# Mutational analysis of a minibinder against Adlercreutzia thiosulfate sulfurtransferase

The binder covered a surface of helices and loops on thiosulfate sulfurtransferase from Adlercreutzia, where leucine, valine, alanine and proline side chains lay among polar residues. All structures and outcomes here came from computational prediction, and none was measured in an assay.

Target sequence: MRAYQVVDADYVERERGSMPLVDVRPPLLYDAGHIPTALNVRLDVAAASDDPAETLAELFRSEGIFPEDAVIVYCQSGIHAKIACDYLASVGYTELRLYAGSMNDWVGDPARPVEVSEAVLARAS

Starting binder, 63 residues: MLLEDLTEEQWEILEKYLKQVIEYFEEELKDPKLKKAYPKGIREEIERFIKALKKIYKRFINR

Predicted structure:
């Protein structure tokens, strides 16, 4: 049994309004372009800690996402998102959706919306 | 803010920002966990992302 369901871009487009969508990329990439509604939860912070799985779970809980919740996880290419899902599953998350194609897949369809954080745009002033 | 709503000046800010991010991550790729995520290198990955975002942006401004 897999620790997560693999989902595609159509699933994400349809479901992102009804369950949390989490971008685990570093903020520098998230701010430059992310799927609308996505929360940024830093896998890099968790991976650098003494207990990566528990730390990632603490970060998810701080966003109101608990082990029983359905949640979509993505990154740039899918590799880090799979790592994040494996960590979360190890500490009791049971409803994980891995968007394996991630941001690379999302931006391959120019009809998909992309949100840019205002922090990046404010840097010009 | 949606990518499609950026002014040309704001697009130029974003593109410059992403080029600076390349330099930042190239220094940080000494961490083996990050290298695993970017097997072709972070520069190529981010350059591909810039190209994809530019294609999306240009589609909207050319309507």
């Amino acid at each position: 049994m897999r620790a997560y369901q693999v989902v595609d871009a159509d699933y994400v487009e349809r479901e992102r309004g009804s369950m949390p969508l989490v971008d685990v990329r570093p903020p520098l990439l998230y701010d430059a372009g992310h799927i609308p509604t996505a929360l940024n939860v830093r896998l890099d912070v968790a991976a650098a800690s003494d207990d990566p799985a528990e730390t990632l779970a603490e970060l998810f809980r701080s966003e109101g996402i608990f082990p029983e919740d359905a949640v979509i996880v993505y990154c740039q290419s899918g590799i880090h998102a799979k790592i994040a899902c494996d960590y979360l599953a190890s500490v009791g998350y049971t409803e994980l959706r891995l968007y394996a194609g991630s941001m690379n897949d999302w931006v391959g369809d120019p009809a998909r919306p992309v949100e840019v954080s205002e922090a990046v745009l404010a840097r010009a002033s | 803010m949606l990518l499609e709503d950026l002014t040309e000046e704001q697009w130029e800010i974003l593109e410059k920002y992403l080029k600076q991010v390349i330099e930042y991550f190239e220094e940080e790729l000494k961490d083996p966990k990050l290298k695993k995520a970017y097997p072709k290198g972070i520069r190529e990955e981010i350059e591909r992302f810039i190209k994809a975002l530019k294609k999306i942006y240009k589609r909207f401004i050319n309507r």

Each trial applied mutations to the reference, the best binder up to that point, and was compared with it.

## Helices 1 and 3 of the binder

Where L6V+K36M+A52L was made, predicted affinity fell. Binder Leu6 had rested on target Leu121, which the shorter valine no longer reached. Binder position 52 met target Val107 as either alanine or leucine, and position 36 had no lasting contact, so the shortened side chain at 6 was a plausible cause.

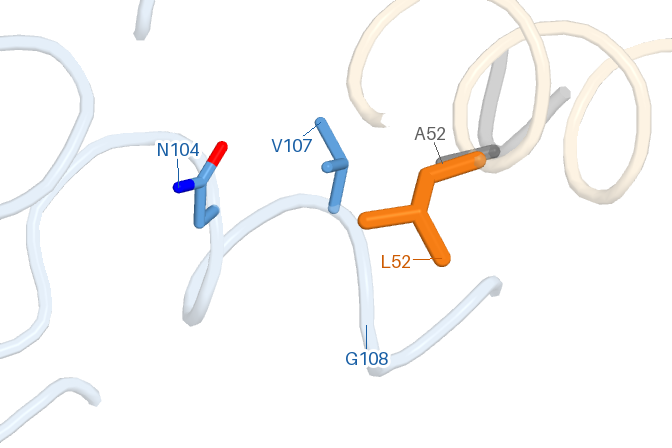
A52L near target Asn104 and Val107, with the old side chain gray, the new one orange and target residues blue. In every panel, a dashed line is a polar contact in that particular model; only those that persist from model to model count as bonds in the text.

In terms of predicted binding, Q10E+L14F+Y17N made the binder far inferior to the reference. Binder Tyr17 had lain against target Leu28 and Ala32 and hydrogen-bonded to the Leu28 backbone. Asparagine gave up these contacts and bonded to the backbone of target Val120 and Ala124 instead. Binder positions 10 and 14 kept their partners, which pointed to the missing ring.

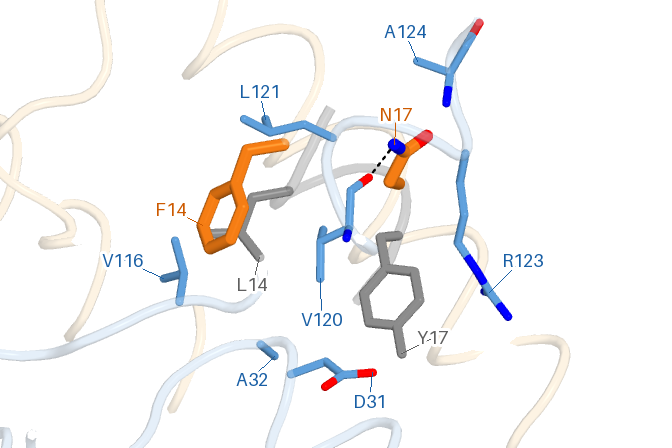
Y17N and L14F among target Ala32, Val116, Val120 and Ala124.

All told, the L2S+Y17N+I56L variant was predicted to bind more weakly. Binder Asn17 again bonded to the target Val120 backbone without reaching Leu28 or Ala32. Binder Leu56 preserved the contacts with target Val107 and Pro110, while position 2 remained peripheral.

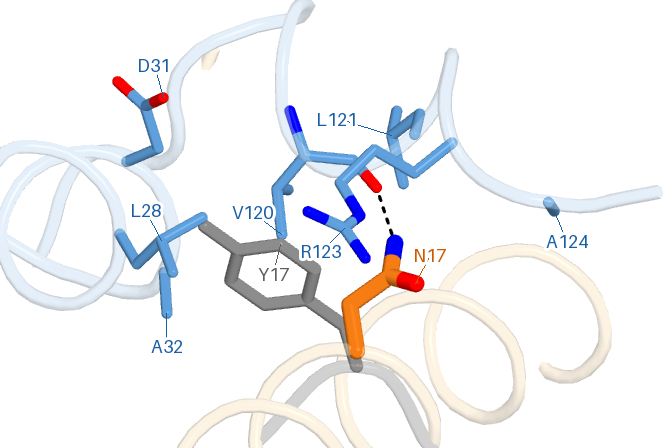
Y17N with target Leu28, Ala32, Val120 and Arg123.

The computed change in binding for K40S+I56K was negligible, and the reference was retained. Binder Lys56 exchanged nonpolar contact with target Val107 and Pro110 for contact with Val114 and hydrogen bonds to the backbone of Asp109, Pro110 and Arg112, possibly an even trade. Binder position 40 stayed off the interface.

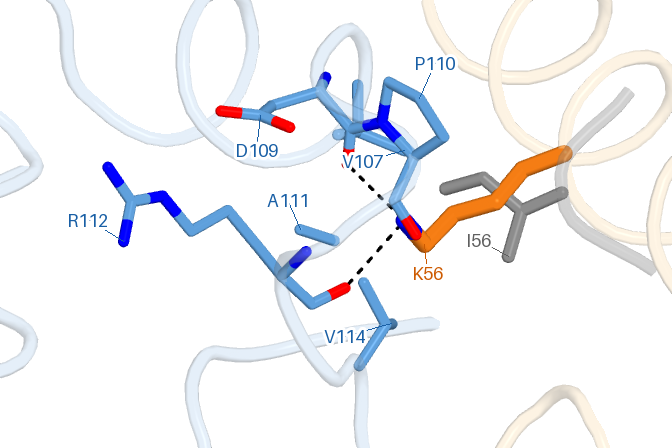
I56K beside target Val107, Asp109, Pro110 and Arg112.

What Y17N+R59K produced was weaker predicted binding. Binder Lys59 lay on target Pro110 as arginine had, whereas Asn17 only grazed target Arg123. Y17N was never tested alone, but its recurrence in weaker variants suggested that a small amide could not replace the reach and surface of tyrosine.

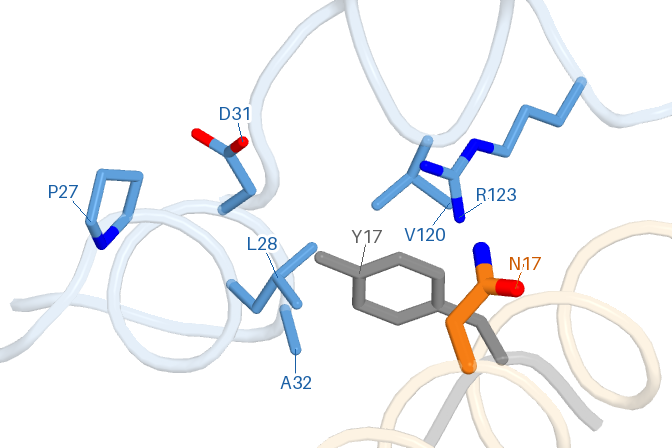
Y17N near target Leu28, Asp31, Ala32 and Arg123.

Introducing L14W+A37V+R59T raised predicted binding, and this variant became the reference. Binder Trp14 kept leucine's contact with target Val116 and added a hydrogen bond to the Ala32 backbone, which an indole NH can donate and a leucine side chain cannot. Binder Val37 gained target Asp44, Ala47 and His80, Thr59 drew back from target Pro110, and binder Glu28 formed a salt bridge with target Arg42. No single mutation could be credited.

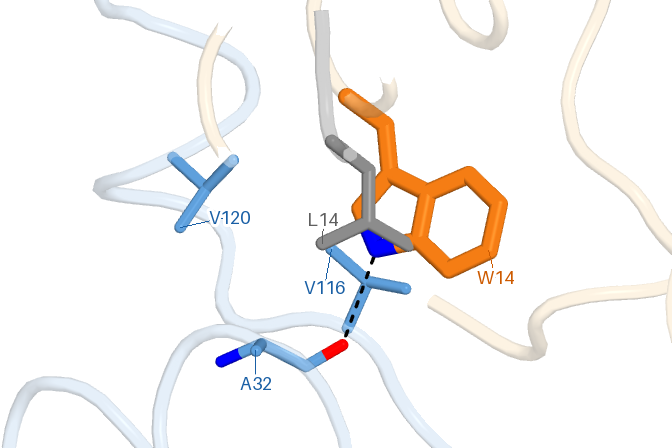
L14W beside target Ala32, Val116 and Val120.

## The edges of the interface

Where I13Q+K16T was made, modelled affinity declined. Binder Ile13 had nestled against target Leu121, which glutamine only brushed. Since binder position 16 had no persistent contact in either form, the loss of a hydrophobic pairing was the likelier explanation.

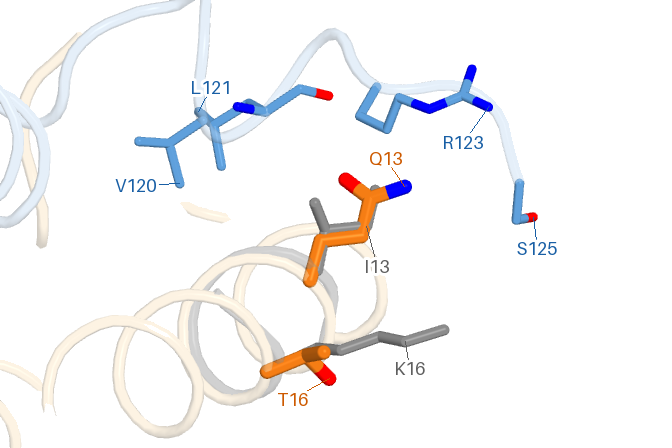
I13Q and K16T with target Val120, Leu121 and Arg123.

For binding the target, M1D+E28M was predicted to leave the binder far inferior to the reference. Binder Met1 had paired with the backbone of target Val116 and touched Leu121, while binder Glu28 had supplied the salt bridge. The variant could not be placed reliably on the target, so its contacts offered no explanation.

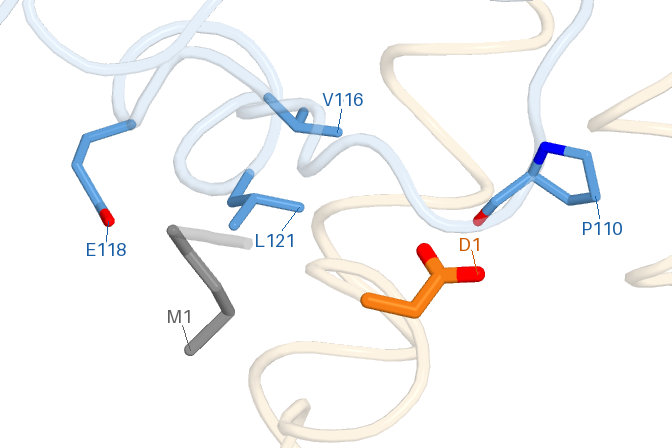
M1D, laid onto the earlier pose, near target Val116, Glu118 and Leu121.

Overall, the L34K+F60V variant was computed to bind more strongly and became the reference. Neither new side chain touched the target steadily, and binder position 34 lost its contact with target Asp44. Binder Leu18, Val21 and Phe25 regained target Ala32, Leu28 and Leu29, respectively, although the salt bridge disappeared. The benefit may have come indirectly, from the seating of helix 1.

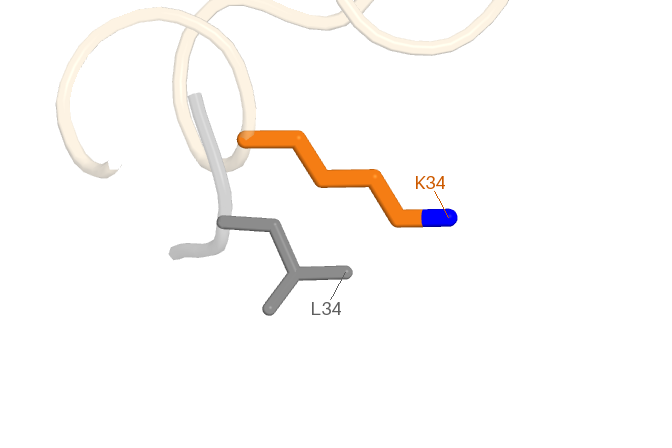
L34K, with the old binder laid onto the new pose and no target residue close enough to draw.

## Around target Leu29 and Val107

The predicted change in binding for Q20H+I46L+T59N was a large decrease. Binder Leu46 still met target Leu29, His20 only skimmed target Leu28, and Asn59 loosened from target Pro110. Binder Leu18 and Phe25 also lost target Ala32 and Leu28, respectively. The local changes alone did not explain so large an effect.

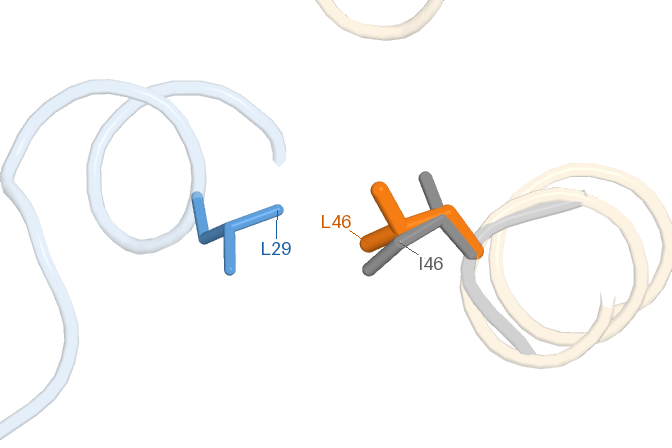
I46L beside target Leu29.

What Y17N+F49W yielded was much weaker modelled binding. Binder Phe49 had bridged target Leu29, Gln76, Met103 and Val107. Tryptophan reached only target Pro26 and Leu29 in a shifted pose, perhaps because it was too bulky for that site. Binder Asn17 also lacked the hydrogen bond to target Leu28, so both mutations may have contributed.

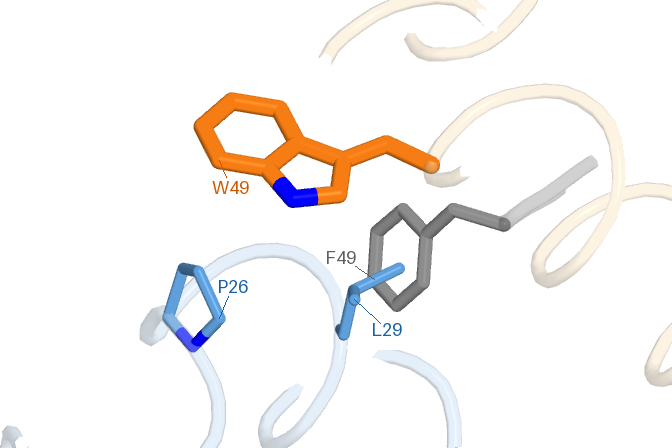
F49W near target Pro26 and Leu29, with the old binder laid onto the new pose.

Introducing F25A+F49M sharply lowered predicted binding. Binder Ala25 lost the ring that had covered target Leu28 and Leu29, and Met49 made only glancing contact with target Leu29 and Gln76. Neither a methyl group nor a flexible thioether appeared to substitute for a broad aromatic face.

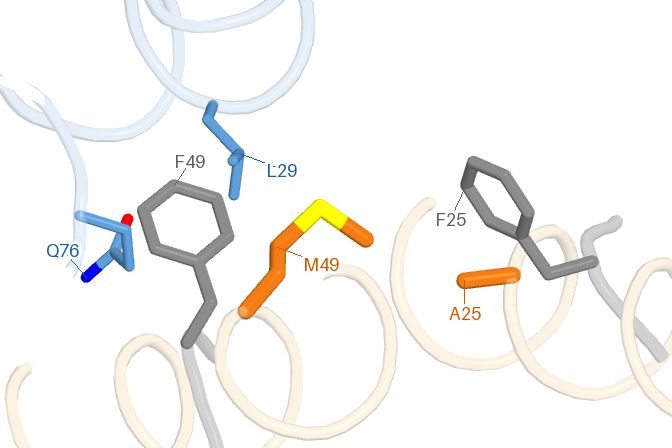
F49M and F25A with target Leu29 and Gln76, the old binder laid onto the new pose.

Where Q10H+L18I+I56L was made, computed affinity dropped. Binder positions 10 and 18 kept their partners, but Leu56 moved from target Val107 and Pro110 to Ala32. Binder Glu45 lost its hydrogen bond to target Asn104 and Ile46 left target Leu29, suggesting that helix 3 sat differently. Leucine at 56 had kept its contacts earlier, so the movement probably depended on context.

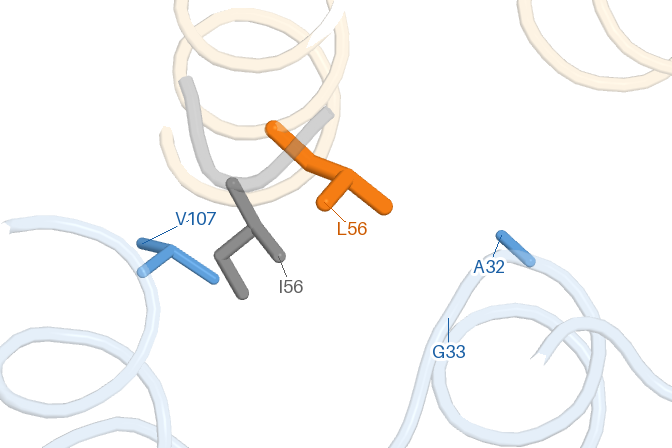
I56L near target Ala32, Gly33 and Val107, with the old binder laid onto the new pose.

In terms of expected binding, M1T+F49L+L53S made the binder far inferior to the reference. Binder Leu49 retained only target Val107, and Ser53 gave up leucine's contact with target Ala32 and Gly33. Binder Thr1 kept its partners and added a hydrogen bond to target Glu118, which implicated the reduced nonpolar face of helix 3.

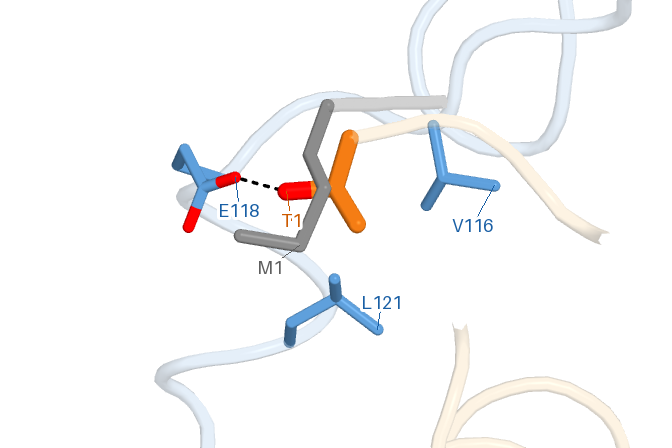
M1T beside target Val116, Glu118 and Leu121.

Taken together, L2N+E45H gave a variant predicted to bind much more weakly. Binder His45 still hydrogen-bonded to target Asn104 but no longer leaned on Gln76, and binder Asn2 held little of leucine's contact with target Glu115. Keeping the hydrogen bond was apparently insufficient.

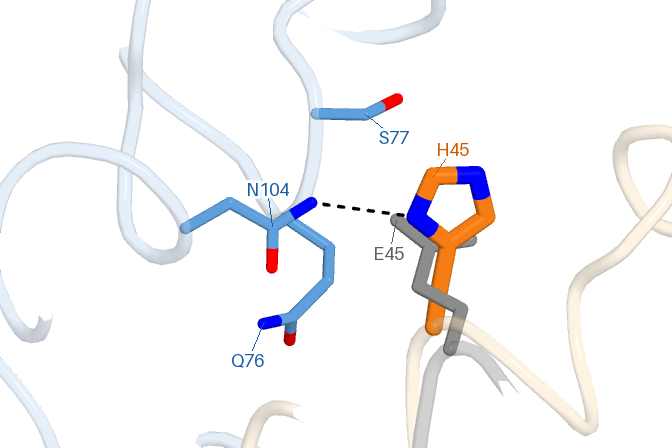
E45H with target Gln76, Ser77 and Asn104.

The modelled change in binding for F25V+A52I was a steep decrease. Binder Val25, like alanine before it, failed to reach target Leu28 and Leu29, suggesting that size mattered as well as hydrophobicity. Binder Ile52 stayed on target Val107, although binder Glu45 lost its bond to target Asn104.

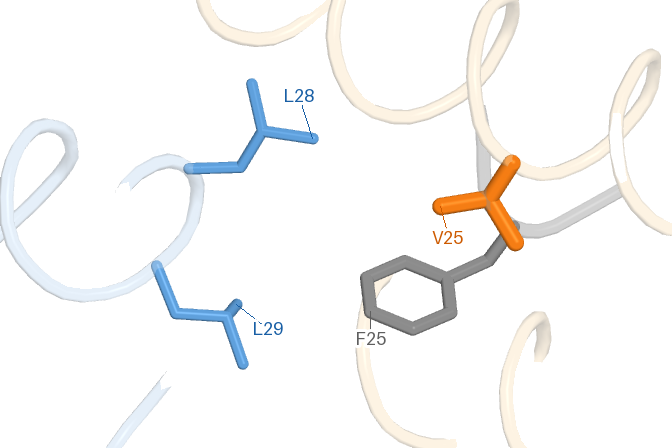
F25V beside target Leu28 and Leu29.

## The target segment from Pro110 to Leu121

What W14L+T59R produced was far weaker predicted binding. Both mutations restored starting residues. Binder Leu14 lost the hydrogen bond to target Ala32, the pose shifted, and binder Tyr17 lost its bond to target Leu28. Because binder Arg59 gained bonds to the backbone of target Pro110 and Arg112, removal of the tryptophan seemed the more probable cause, though it was not isolated.

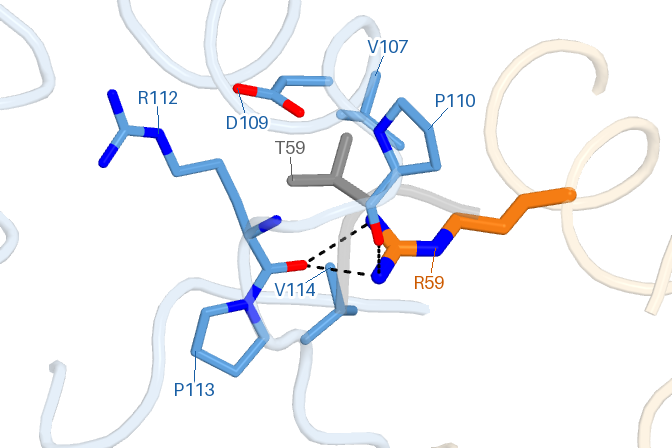
T59R near target Pro110, Arg112 and Val114, with the old binder laid onto the new pose.

Introducing M1S+L2A+Y24S greatly reduced computed binding. Binder Ser1 kept its backbone pairing with target Val116 and bonded to Glu118, but left Leu121. Binder Ala2 scarcely reached target Glu115, while Ser24 still touched target Leu28. All three side chains shrank, and the new hydrogen bonds presumably did not repay the lost nonpolar surface.

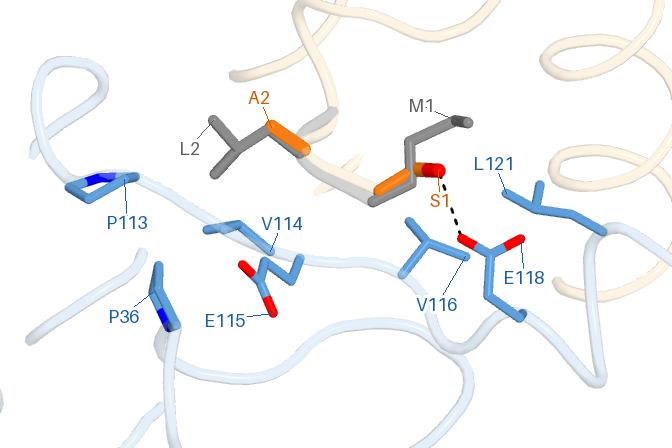
M1S and L2A along target Glu115, Val116, Glu118 and Leu121.

Where L2F+I46R+I56V was made, predicted affinity fell steeply. Binder Phe2 gained target Pro36 and Pro113, but Arg46 left target Leu29 and the shorter Val56 lost target Pro110. Binder Tyr17, Phe25 and Glu45 also shed contacts. Placing a charge where isoleucine had met a leucine may have disturbed the wider interface.

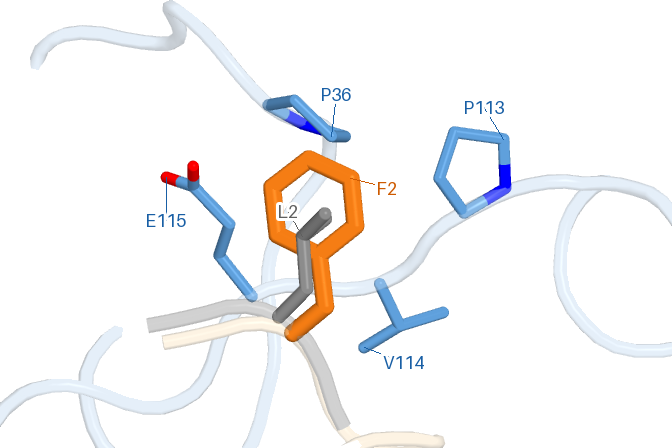
L2F among target Pro36, Pro113, Val114 and Glu115.

## The interface as a whole

The best design carried L14W+L34K+A37V+R59T+F60V. It had a confidently modelled interface and was predicted to bind far better than the starting binder.

Final sequence: MLLEDLTEEQWEIWEKYLKQVIEYFEEELKDPKKKKVYPKGIREEIERFIKALKKIYKTVINR

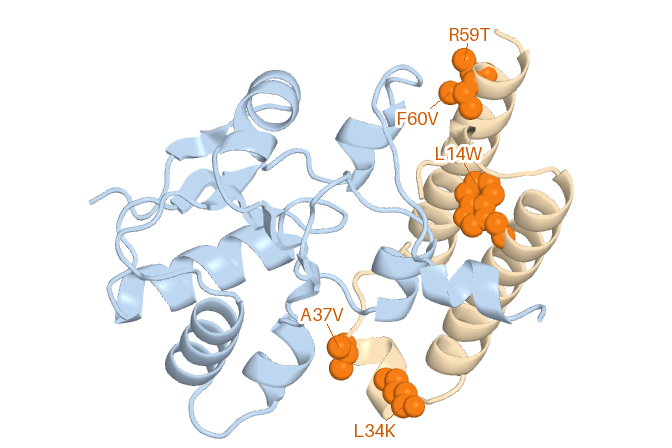
The whole final complex, with the target pale blue, the binder pale orange and side chains that differ from the start as orange spheres.

Because mutations came in groups, the preferences at individual positions remained inferences. The predictions favored an aromatic core on the binder: Trp14 and Tyr17, which combined nonpolar contact with hydrogen bonds to the backbone of target Ala32 and Leu28; Phe25 over target Leu28 and Leu29; and Phe49 between target Leu29, Gln76, Met103 and Val107.

Around that core, they favored nonpolar binder residues at positions 1, 6 and 13 against target Leu121, at 46 against target Leu29, and at 53 against target Ala32 and Gly33. The best design also kept binder Glu45 beside target Gln76 and Asn104, and paired its N-terminal backbone with target Val114 and Val116. Binder position 56 tolerated lysine in one background. The predictions disfavored variants that shrank the aromatic residues, enlarged Phe49 to tryptophan, or put polar or charged groups at 1, 13, 46 or 53, even when new hydrogen bonds formed.